Scientist: The surface this nanobody covers is a mostly helical patch of bacterial ribosome-binding factor A, mixing greasy and polar side chains.

The target is: MRPRTSGGQRPTRVAELLRQCLAEIFLNRCANPRLQSLTITDVVMSPDLKQARISYLVRGGGDPGQLGEDLRRAQGFIKQEVARAHILRVMPEIIFVADQGLEQTQRLAQLLDQVRGDAEEG

The starting nanobody is: EVQLVESGGGLVRAGGSLRLSCAASLRLDLSTFFAAGWFRQDPGKEREFVAAIGLILGSRSYPDSVKGRFTISKDNARNAVYLQMNNLKPEDTAVYYCAVARRYTRRVEDYVYWGQGTQVTVSS

Computed backbone of the complex, before any changes:
Amino acid sequence: MRPRTSGGQRPTRVAELLRQCLAEIFLNRCANPRLQSLTITDVVMSPDLKQARISYLVRGGGDPGQLGEDLRRAQGFIKQEVARAHILRVMPEIIFVADQGLEQTQRLAQLLDQVRGDAEEG
Amino acid sequence: EVQLVESGGGLVRAGGSLRLSCAASLRLDLSTFFAAGWFRQDPGKEREFVAAIGLILGSRSYPDSVKGRFTISKDNARNAVYLQMNNLKPEDTAVYYCAVARRYTRRVEDYVYWGQGTQVTVSS
């Protein structure tokens, strides 16, 4: 039984449990290699715990549309596996969102690598 | 911080069985750890992954060398993790360590707390 902080579950604790549950599901219970390597960057629960927003990494060279479709097709399976974990009182709507913040971080990293490459050549 | 204590090791003939136990000093199902694992080590060698169990869904993972012979399990009420080892071979001789990690993983470097180990010796 996972710990509770009050008579109901707190959104931040539920988010952490869901994050870890999803990591176990993707790594060990999914057959699709794209889902097996999926990296979750954030999980945010709505205050009423009816919605979960799952941010994930889209690896360089990957097809964001394909991964989004893979996740949509797997929704039922994912919810079934989460239900088996017994970490939620009510199954939320699960929304997967590609993490745009990583794209900006990657652009900054590319810029920094370009500066370093210029210095090494120069 | 958690303390882990292994027990159940010993001397057994090839083909025999042993059950290792790992007692934890805190409730693993109420902790920030999300995996428990067993590793083994011969003198002078690096630790080898033997089994992992996810502490949320109970997903179990094994290398091919022990798959079908070894079973990891957990008992939340007893706050313990077990390794059932069947069909033991001389190659299984090693010190066996219990460990926990903050995520489901097979990688030794991701495990953060370790027990002191229990010797398993399999004679021909």

Numbering runs sequentially along each chain. What holds them together?

Colleague: Every structure and outcome here is computed, not measured. Binder Phe34 in CDR1 rests on target Leu17 and Gln20. Binder residues 56 to 59 in CDR2 lie around target Glu24, and Tyr104 in CDR3 reaches target Leu27 and Asn28.

Scientist: Each round edits the incumbent, the best design so far. What is the effect of isoleucine 56 to phenylalanine with glycine 58 to asparagine, in CDR2?

Colleague: Predicted binding suffers badly. The new ring keeps target Gln20 and Cys21 and adds Leu17 and Ile87, while Asn58 retains the backbone hydrogen bond to target Glu24. But the pose shifts and binder Leu57 loses target Cys21, so added bulk may unseat the loop.

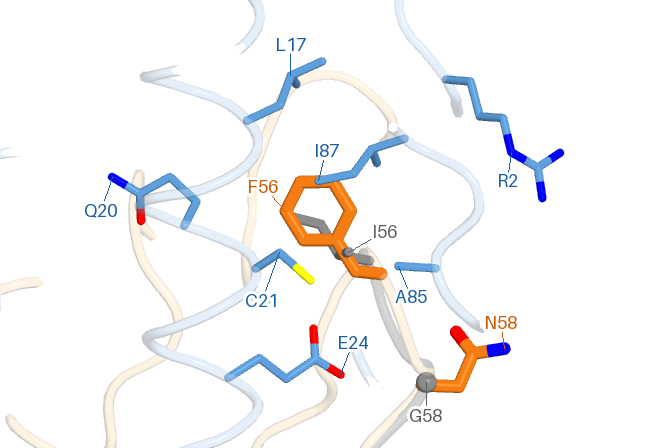
Isoleucine 56 to phenylalanine and glycine 58 to asparagine near target Cys21 and Glu24, with old side chains gray, new ones orange and target residues blue. Each close-up shows one of several predicted models, with close polar atoms joined by dashes; a bond that most other predictions lack is treated as absent in the text.

Scientist: Is leucine 28 to aspartate in CDR1, with isoleucine 56 to alanine, a downgrade?

Colleague: Yes, a large predicted downgrade. Binder position 28 makes no lasting contact either way. In a shifted pose, Ala56 gains a backbone hydrogen bond to target Glu24 but loses Gln20, perhaps being too short.

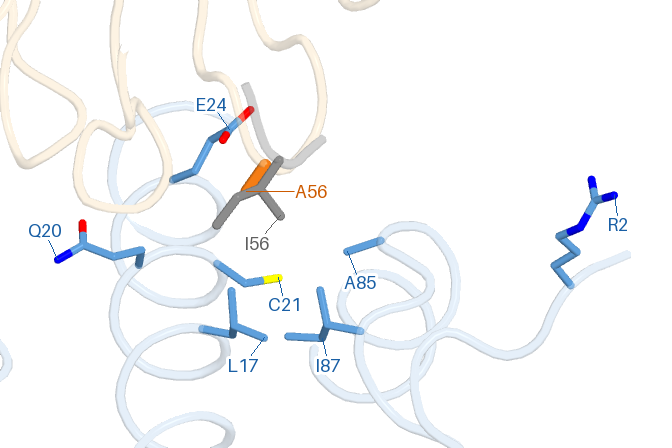
Isoleucine 56 to alanine near target Gln20 and Cys21.

Scientist: How does leucine 55 to isoleucine with serine 59 to arginine, both in CDR2, stack up?

Colleague: Far behind in the prediction, with no reliable placement. Binder Leu55 only grazes the target, but Ser59 hydrogen-bonds to target Glu24 and Arg29, a fit that a long, positive side chain could spoil.

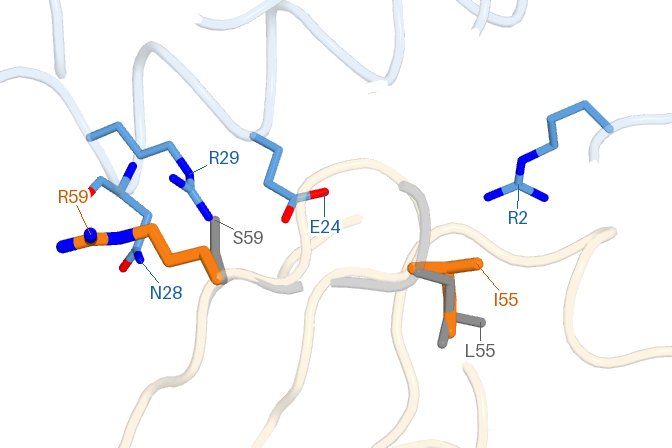
Serine 59 to arginine and leucine 55 to isoleucine, overlaid on the earlier pose near target Glu24 and Arg29.

Scientist: What do leucine 57 to proline and glycine 58 to aspartate do?

Colleague: Modelled binding suffers severely, and the pose becomes uncertain. Binder Leu57 nestles among target Cys21, Ile25, Arg84 and Ala85, its backbone bonding to Glu24 and Arg29. Proline lacks a backbone NH, and aspartate may repel that glutamate.

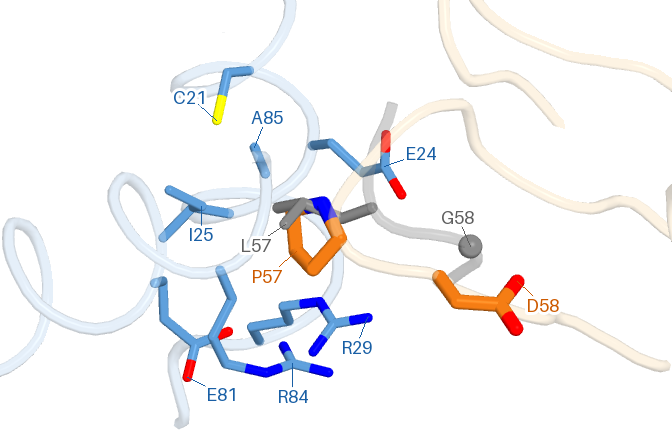
Leucine 57 to proline and glycine 58 to aspartate, overlaid on the earlier pose near target Glu24 and Ile25.

Scientist: Is phenylalanine 34 to arginine, with serine 61 to isoleucine in CDR2, a step down?

Colleague: Yes, a steep predicted one, without a dependable pose. Arginine probably covers greasy target Leu17 less well than the ring does. Binder Ser61 merely brushes target Asn28, though its edit could matter too.

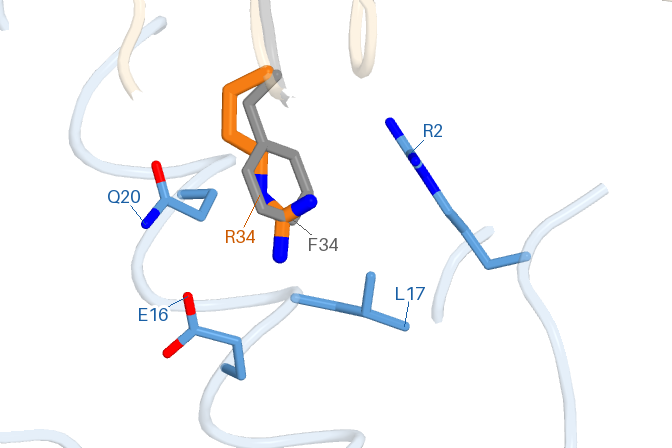
Phenylalanine 34 to arginine, overlaid on the earlier pose near target Leu17 and Gln20.

Scientist: Where does phenylalanine 33 to tryptophan in CDR1, with serine 59 to phenylalanine, stand?

Colleague: Far behind computationally, with no trustworthy placement. Binder Phe33 has no steady contact, so I suspect position 59, which loses the hydroxyl suited to target Glu24 and Arg29.

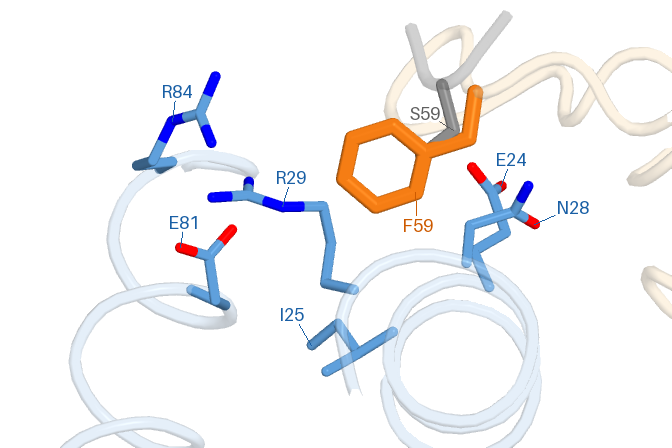
Serine 59 to phenylalanine near target Glu24, Asn28 and Arg29.

Scientist: Characterise arginine 106 to valine with arginine 107 to proline, in CDR3.

Colleague: Predicted binding improves, making this the incumbent. Neither position holds the target before or after, so the effect looks indirect. The pose shifts, binder Leu30 meets target Met1, and binder Ser61 hydrogen-bonds to target Asn28.

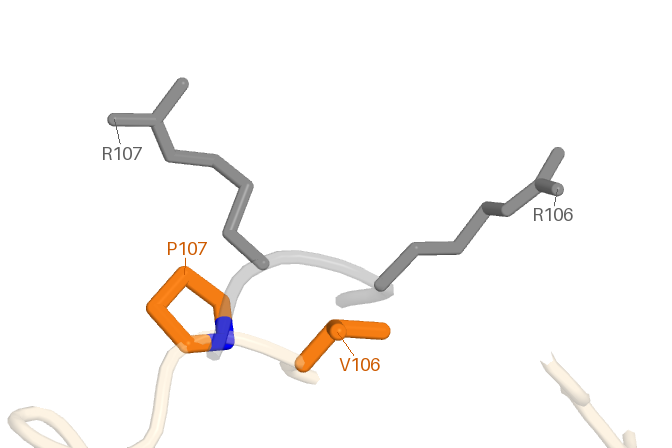
Arginine 106 to valine and arginine 107 to proline, with no target residue near enough to draw.

Scientist: Is isoleucine 56 to threonine with leucine 57 to phenylalanine a downgrade?

Colleague: Yes, a major one in the model, with no convincing pose. Threonine offers target Cys21 less greasy surface, and a rigid ring may not fit leucine's place between target Ile25 and Ala85.

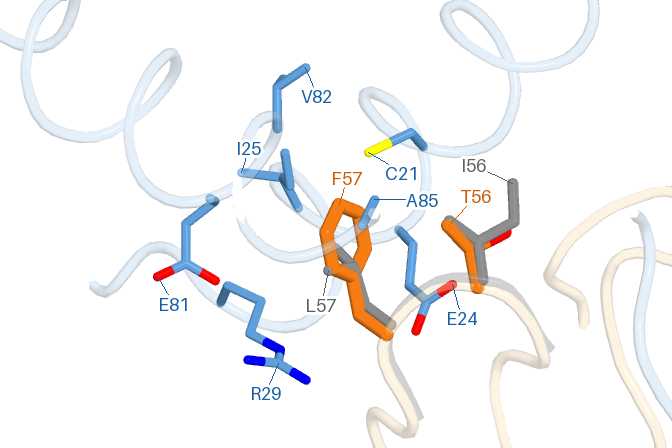
Leucine 57 to phenylalanine and isoleucine 56 to threonine, overlaid on the earlier pose near target Cys21, Ile25 and Ala85.

Scientist: How does serine 59 to glutamine with tyrosine 104 to phenylalanine compare?

Colleague: It is predicted to trail badly, and its placement is unresolved. Glutamine may overshoot serine's partners, target Glu24 and Arg29, while phenylalanine lacks the hydroxyl that presumably bonds to target Asn28.

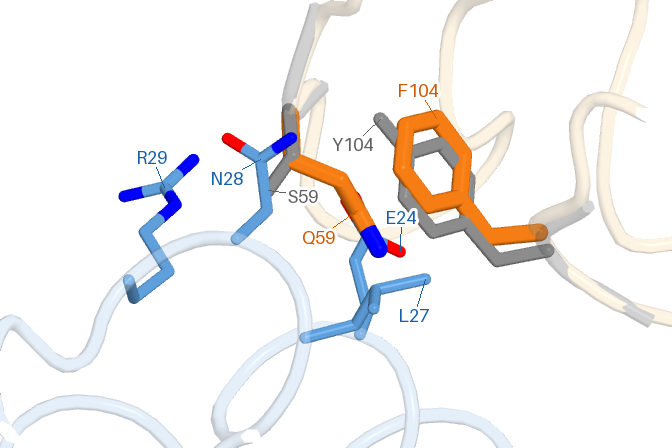
Serine 59 to glutamine and tyrosine 104 to phenylalanine, overlaid on the earlier pose near target Glu24 and Asn28.

Scientist: What comes of glycine 58 to arginine with tyrosine 104 to histidine?

Colleague: Expected binding drops sharply, leaving no credible pose. Arginine could crowd the loop where its backbone meets target Glu24, and histidine offers target Leu27 a smaller, more polar ring.

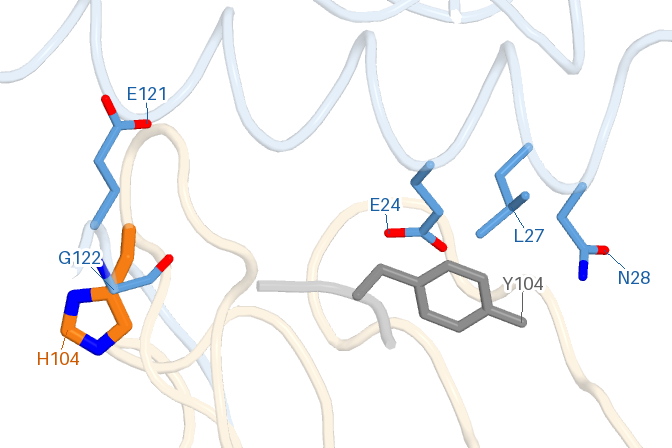
Tyrosine 104 to histidine, overlaid on the earlier pose near target Leu27 and Asn28.

Scientist: Is alanine 35 to arginine in CDR1, with isoleucine 56 to leucine, a downgrade?

Colleague: No, a predicted upgrade, and it carries forward. Arg35 forms a salt bridge with target Glu121 where alanine had no contact, and Leu56 keeps target Gln20 and Cys21. As the pose shifts, binder Leu57 adds target Glu81, and binder Tyr104 adds target Ala23 and a backbone bond to Gln20. Binder Leu30 and Ser31 let go of target Met1 and Arg13, respectively.

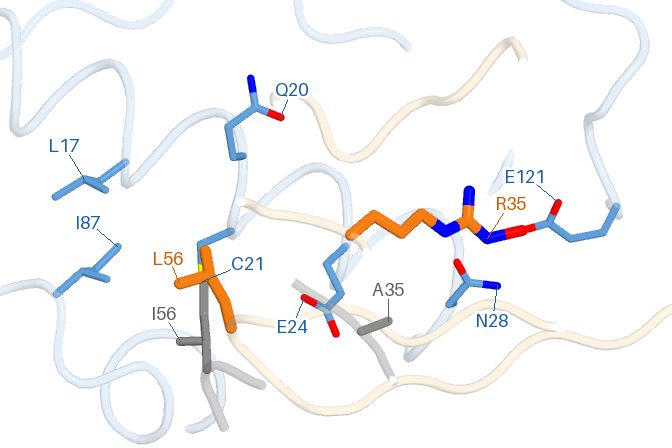
Isoleucine 56 to leucine and alanine 35 to arginine, with target Gln20, Cys21 and Glu121.

Scientist: How does threonine 32 to arginine in CDR1, with leucine 56 to isoleucine, stack up?

Colleague: Roughly level in the prediction, so the incumbent stays. Binder position 32 remains unengaged. Ile56 adds target Ala85, while binder Leu57 loses target Glu81. Either isomer seems to suit position 56.

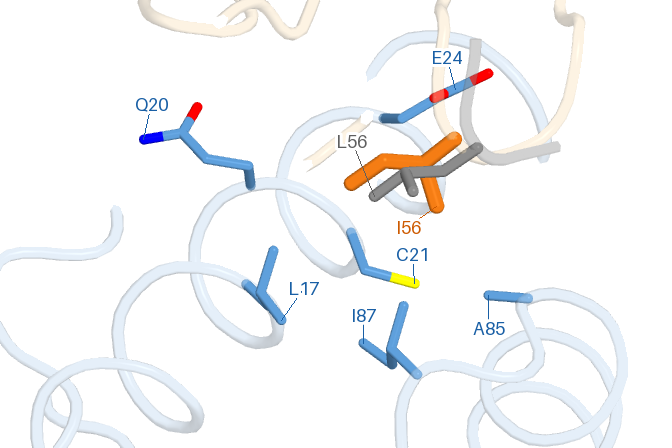
Leucine 56 to isoleucine near target Gln20, Cys21 and Ala85.

Scientist: What is the effect of leucine 30 to serine in CDR1, with proline 107 to arginine?

Colleague: Modelled binding improves, and both edits are kept. Unlike the leucine, Ser30 makes a backbone hydrogen bond to target Arg13, and binder Ser31 regains its own. A small polar residue may let the loop approach. Restored Arg107 has no steady contact, so the proline appears dispensable.

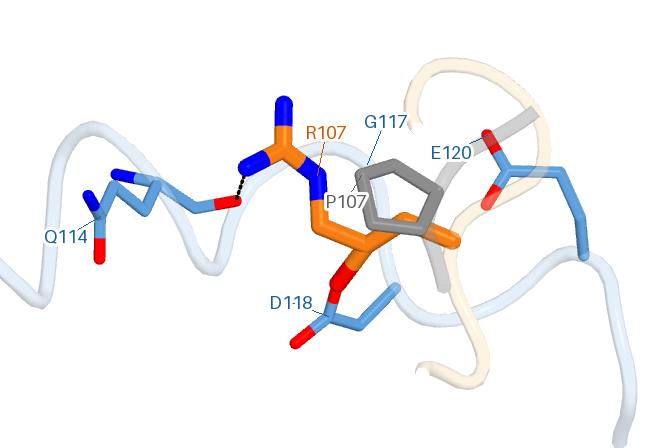
Proline 107 to arginine near target Gln114, Asp118 and Glu120.

Scientist: Is arginine 102 to glutamate with tyrosine 104 to glycine, in CDR3, a step down?

Colleague: Yes, a large predicted one. Binder position 102 loses its faint touch on target Gln20, and Gly104 only skims target Arg19, abandoning tyrosine's whole patch. The pose shifts, with binder Phe34 leaving target Leu17 for Ala23 and Glu24. The missing ring is the likelier cause.

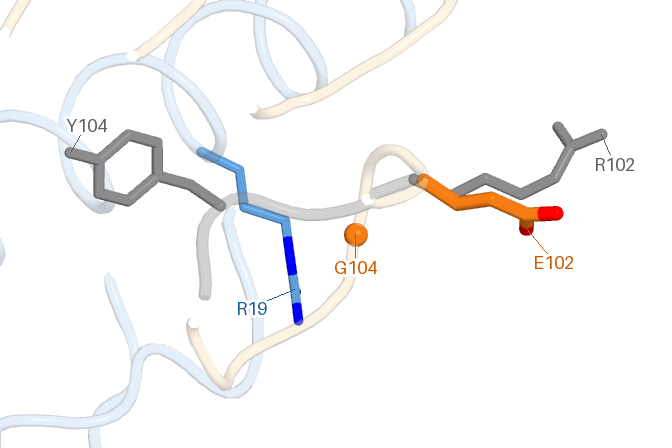
Tyrosine 104 to glycine and arginine 102 to glutamate near target Arg19, with the old binder overlaid on the new pose.

Scientist: Where does serine 31 to alanine, with glycine 54 to asparagine in CDR2, land?

Colleague: Far behind computationally, with no settled pose. The contacts don't explain it well: alanine could keep the backbone bond to target Arg13, and binder Gly54 hardly reaches target Glu24.

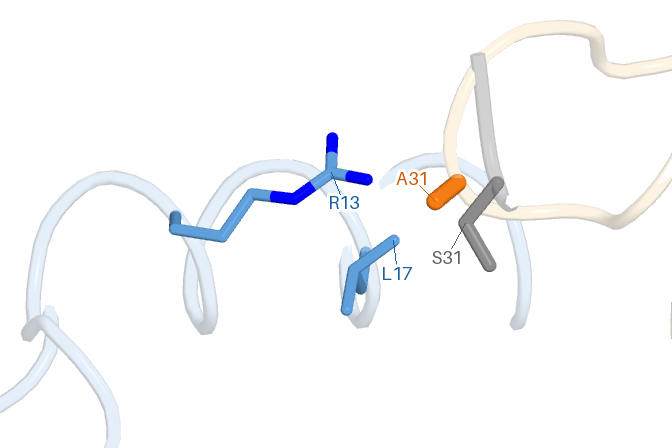
Serine 31 to alanine, overlaid on the earlier pose near target Arg13 and Leu17.

Scientist: What about phenylalanine 34 to tyrosine, with valine 108 to serine in CDR3?

Colleague: Predicted binding suffers greatly, and placement is unreliable. A hydroxyl may be unwelcome by target Leu17, or binder Val108, which has no steady target contact, may support its own loop.

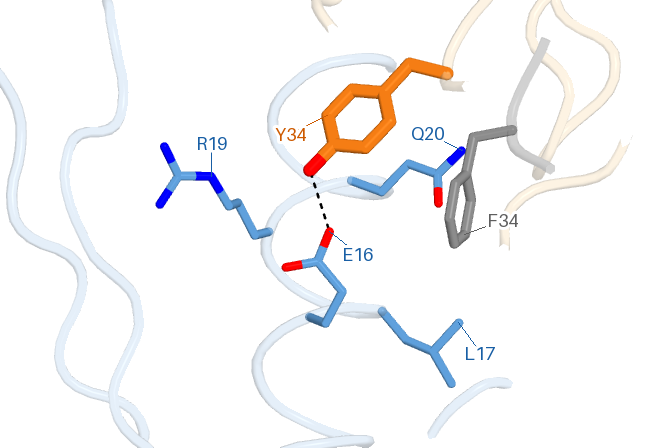
Phenylalanine 34 to tyrosine near target Leu17 and Gln20.

Scientist: Is serine 61 to phenylalanine with tyrosine 104 to phenylalanine a downgrade?

Colleague: Yes, a severe one as modelled, with no firm pose. Both original residues hydrogen-bond to target Asn28, and stripping their hydroxyls probably leaves its amide unsatisfied.

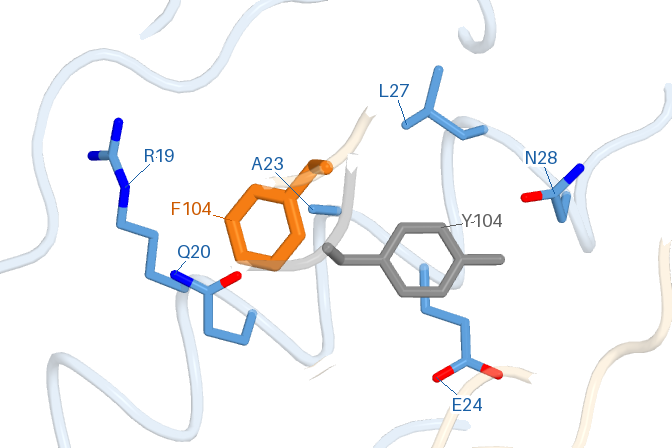
Tyrosine 104 to phenylalanine, overlaid on the earlier pose near target Leu27 and Asn28.

Scientist: How does phenylalanine 34 to proline with tyrosine 104 to aspartate compare?

Colleague: Far behind in the prediction, and the pose is in doubt. The rings covering target Leu17 and Leu27 both go, and aspartate may repel target Glu24.

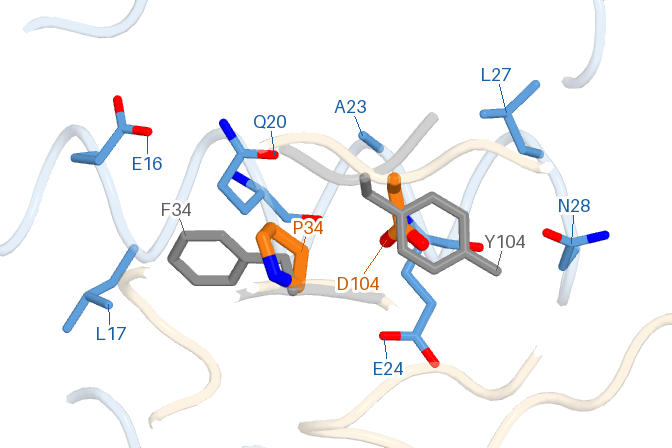
Tyrosine 104 to aspartate and phenylalanine 34 to proline, overlaid on the earlier pose near target Leu17, Glu24 and Leu27.

Scientist: Which design is best overall?

Colleague: The one carrying Ser30, Arg35, Leu56 and Val106, predicted to bind far better than the start, with a confident interface.

Its sequence is: EVQLVESGGGLVRAGGSLRLSCAASLRLDSSTFFRAGWFRQDPGKEREFVAAIGLLLGSRSYPDSVKGRFTISKDNARNAVYLQMNNLKPEDTAVYYCAVARRYTVRVEDYVYWGQGTQVTVSS

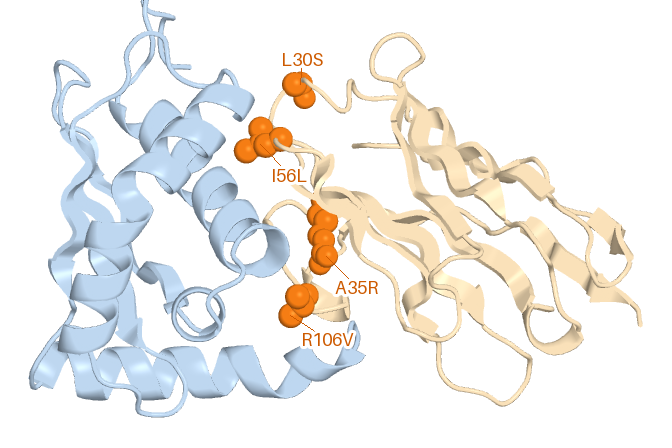
The final complex, target pale blue and binder pale orange, with side chains that differ from the start as orange spheres.

Scientist: So what does this target want?

Colleague: Edits came in pairs, so individual credit is inferred. The predictions favor binder Phe34 on target Leu17, leucine or isoleucine at 56 against target Cys21, and Leu57 between target Ile25 and Ala85. They favor small binder Gly58 and Ser59 at target Glu24, binder Ser61 and Tyr104 bonding to target Asn28, and a CDR1 backbone that reaches target Arg13.

Gains come with edits at the margins and a conservative swap at 56, although the Arg35 salt bridge is not among the final contacts and binder Arg103 sits near like-charged target Arg19. The predictions argue against adding bulk or charge at binder positions 57 to 59, and against replacing Phe34 or Tyr104, even with a similar ring.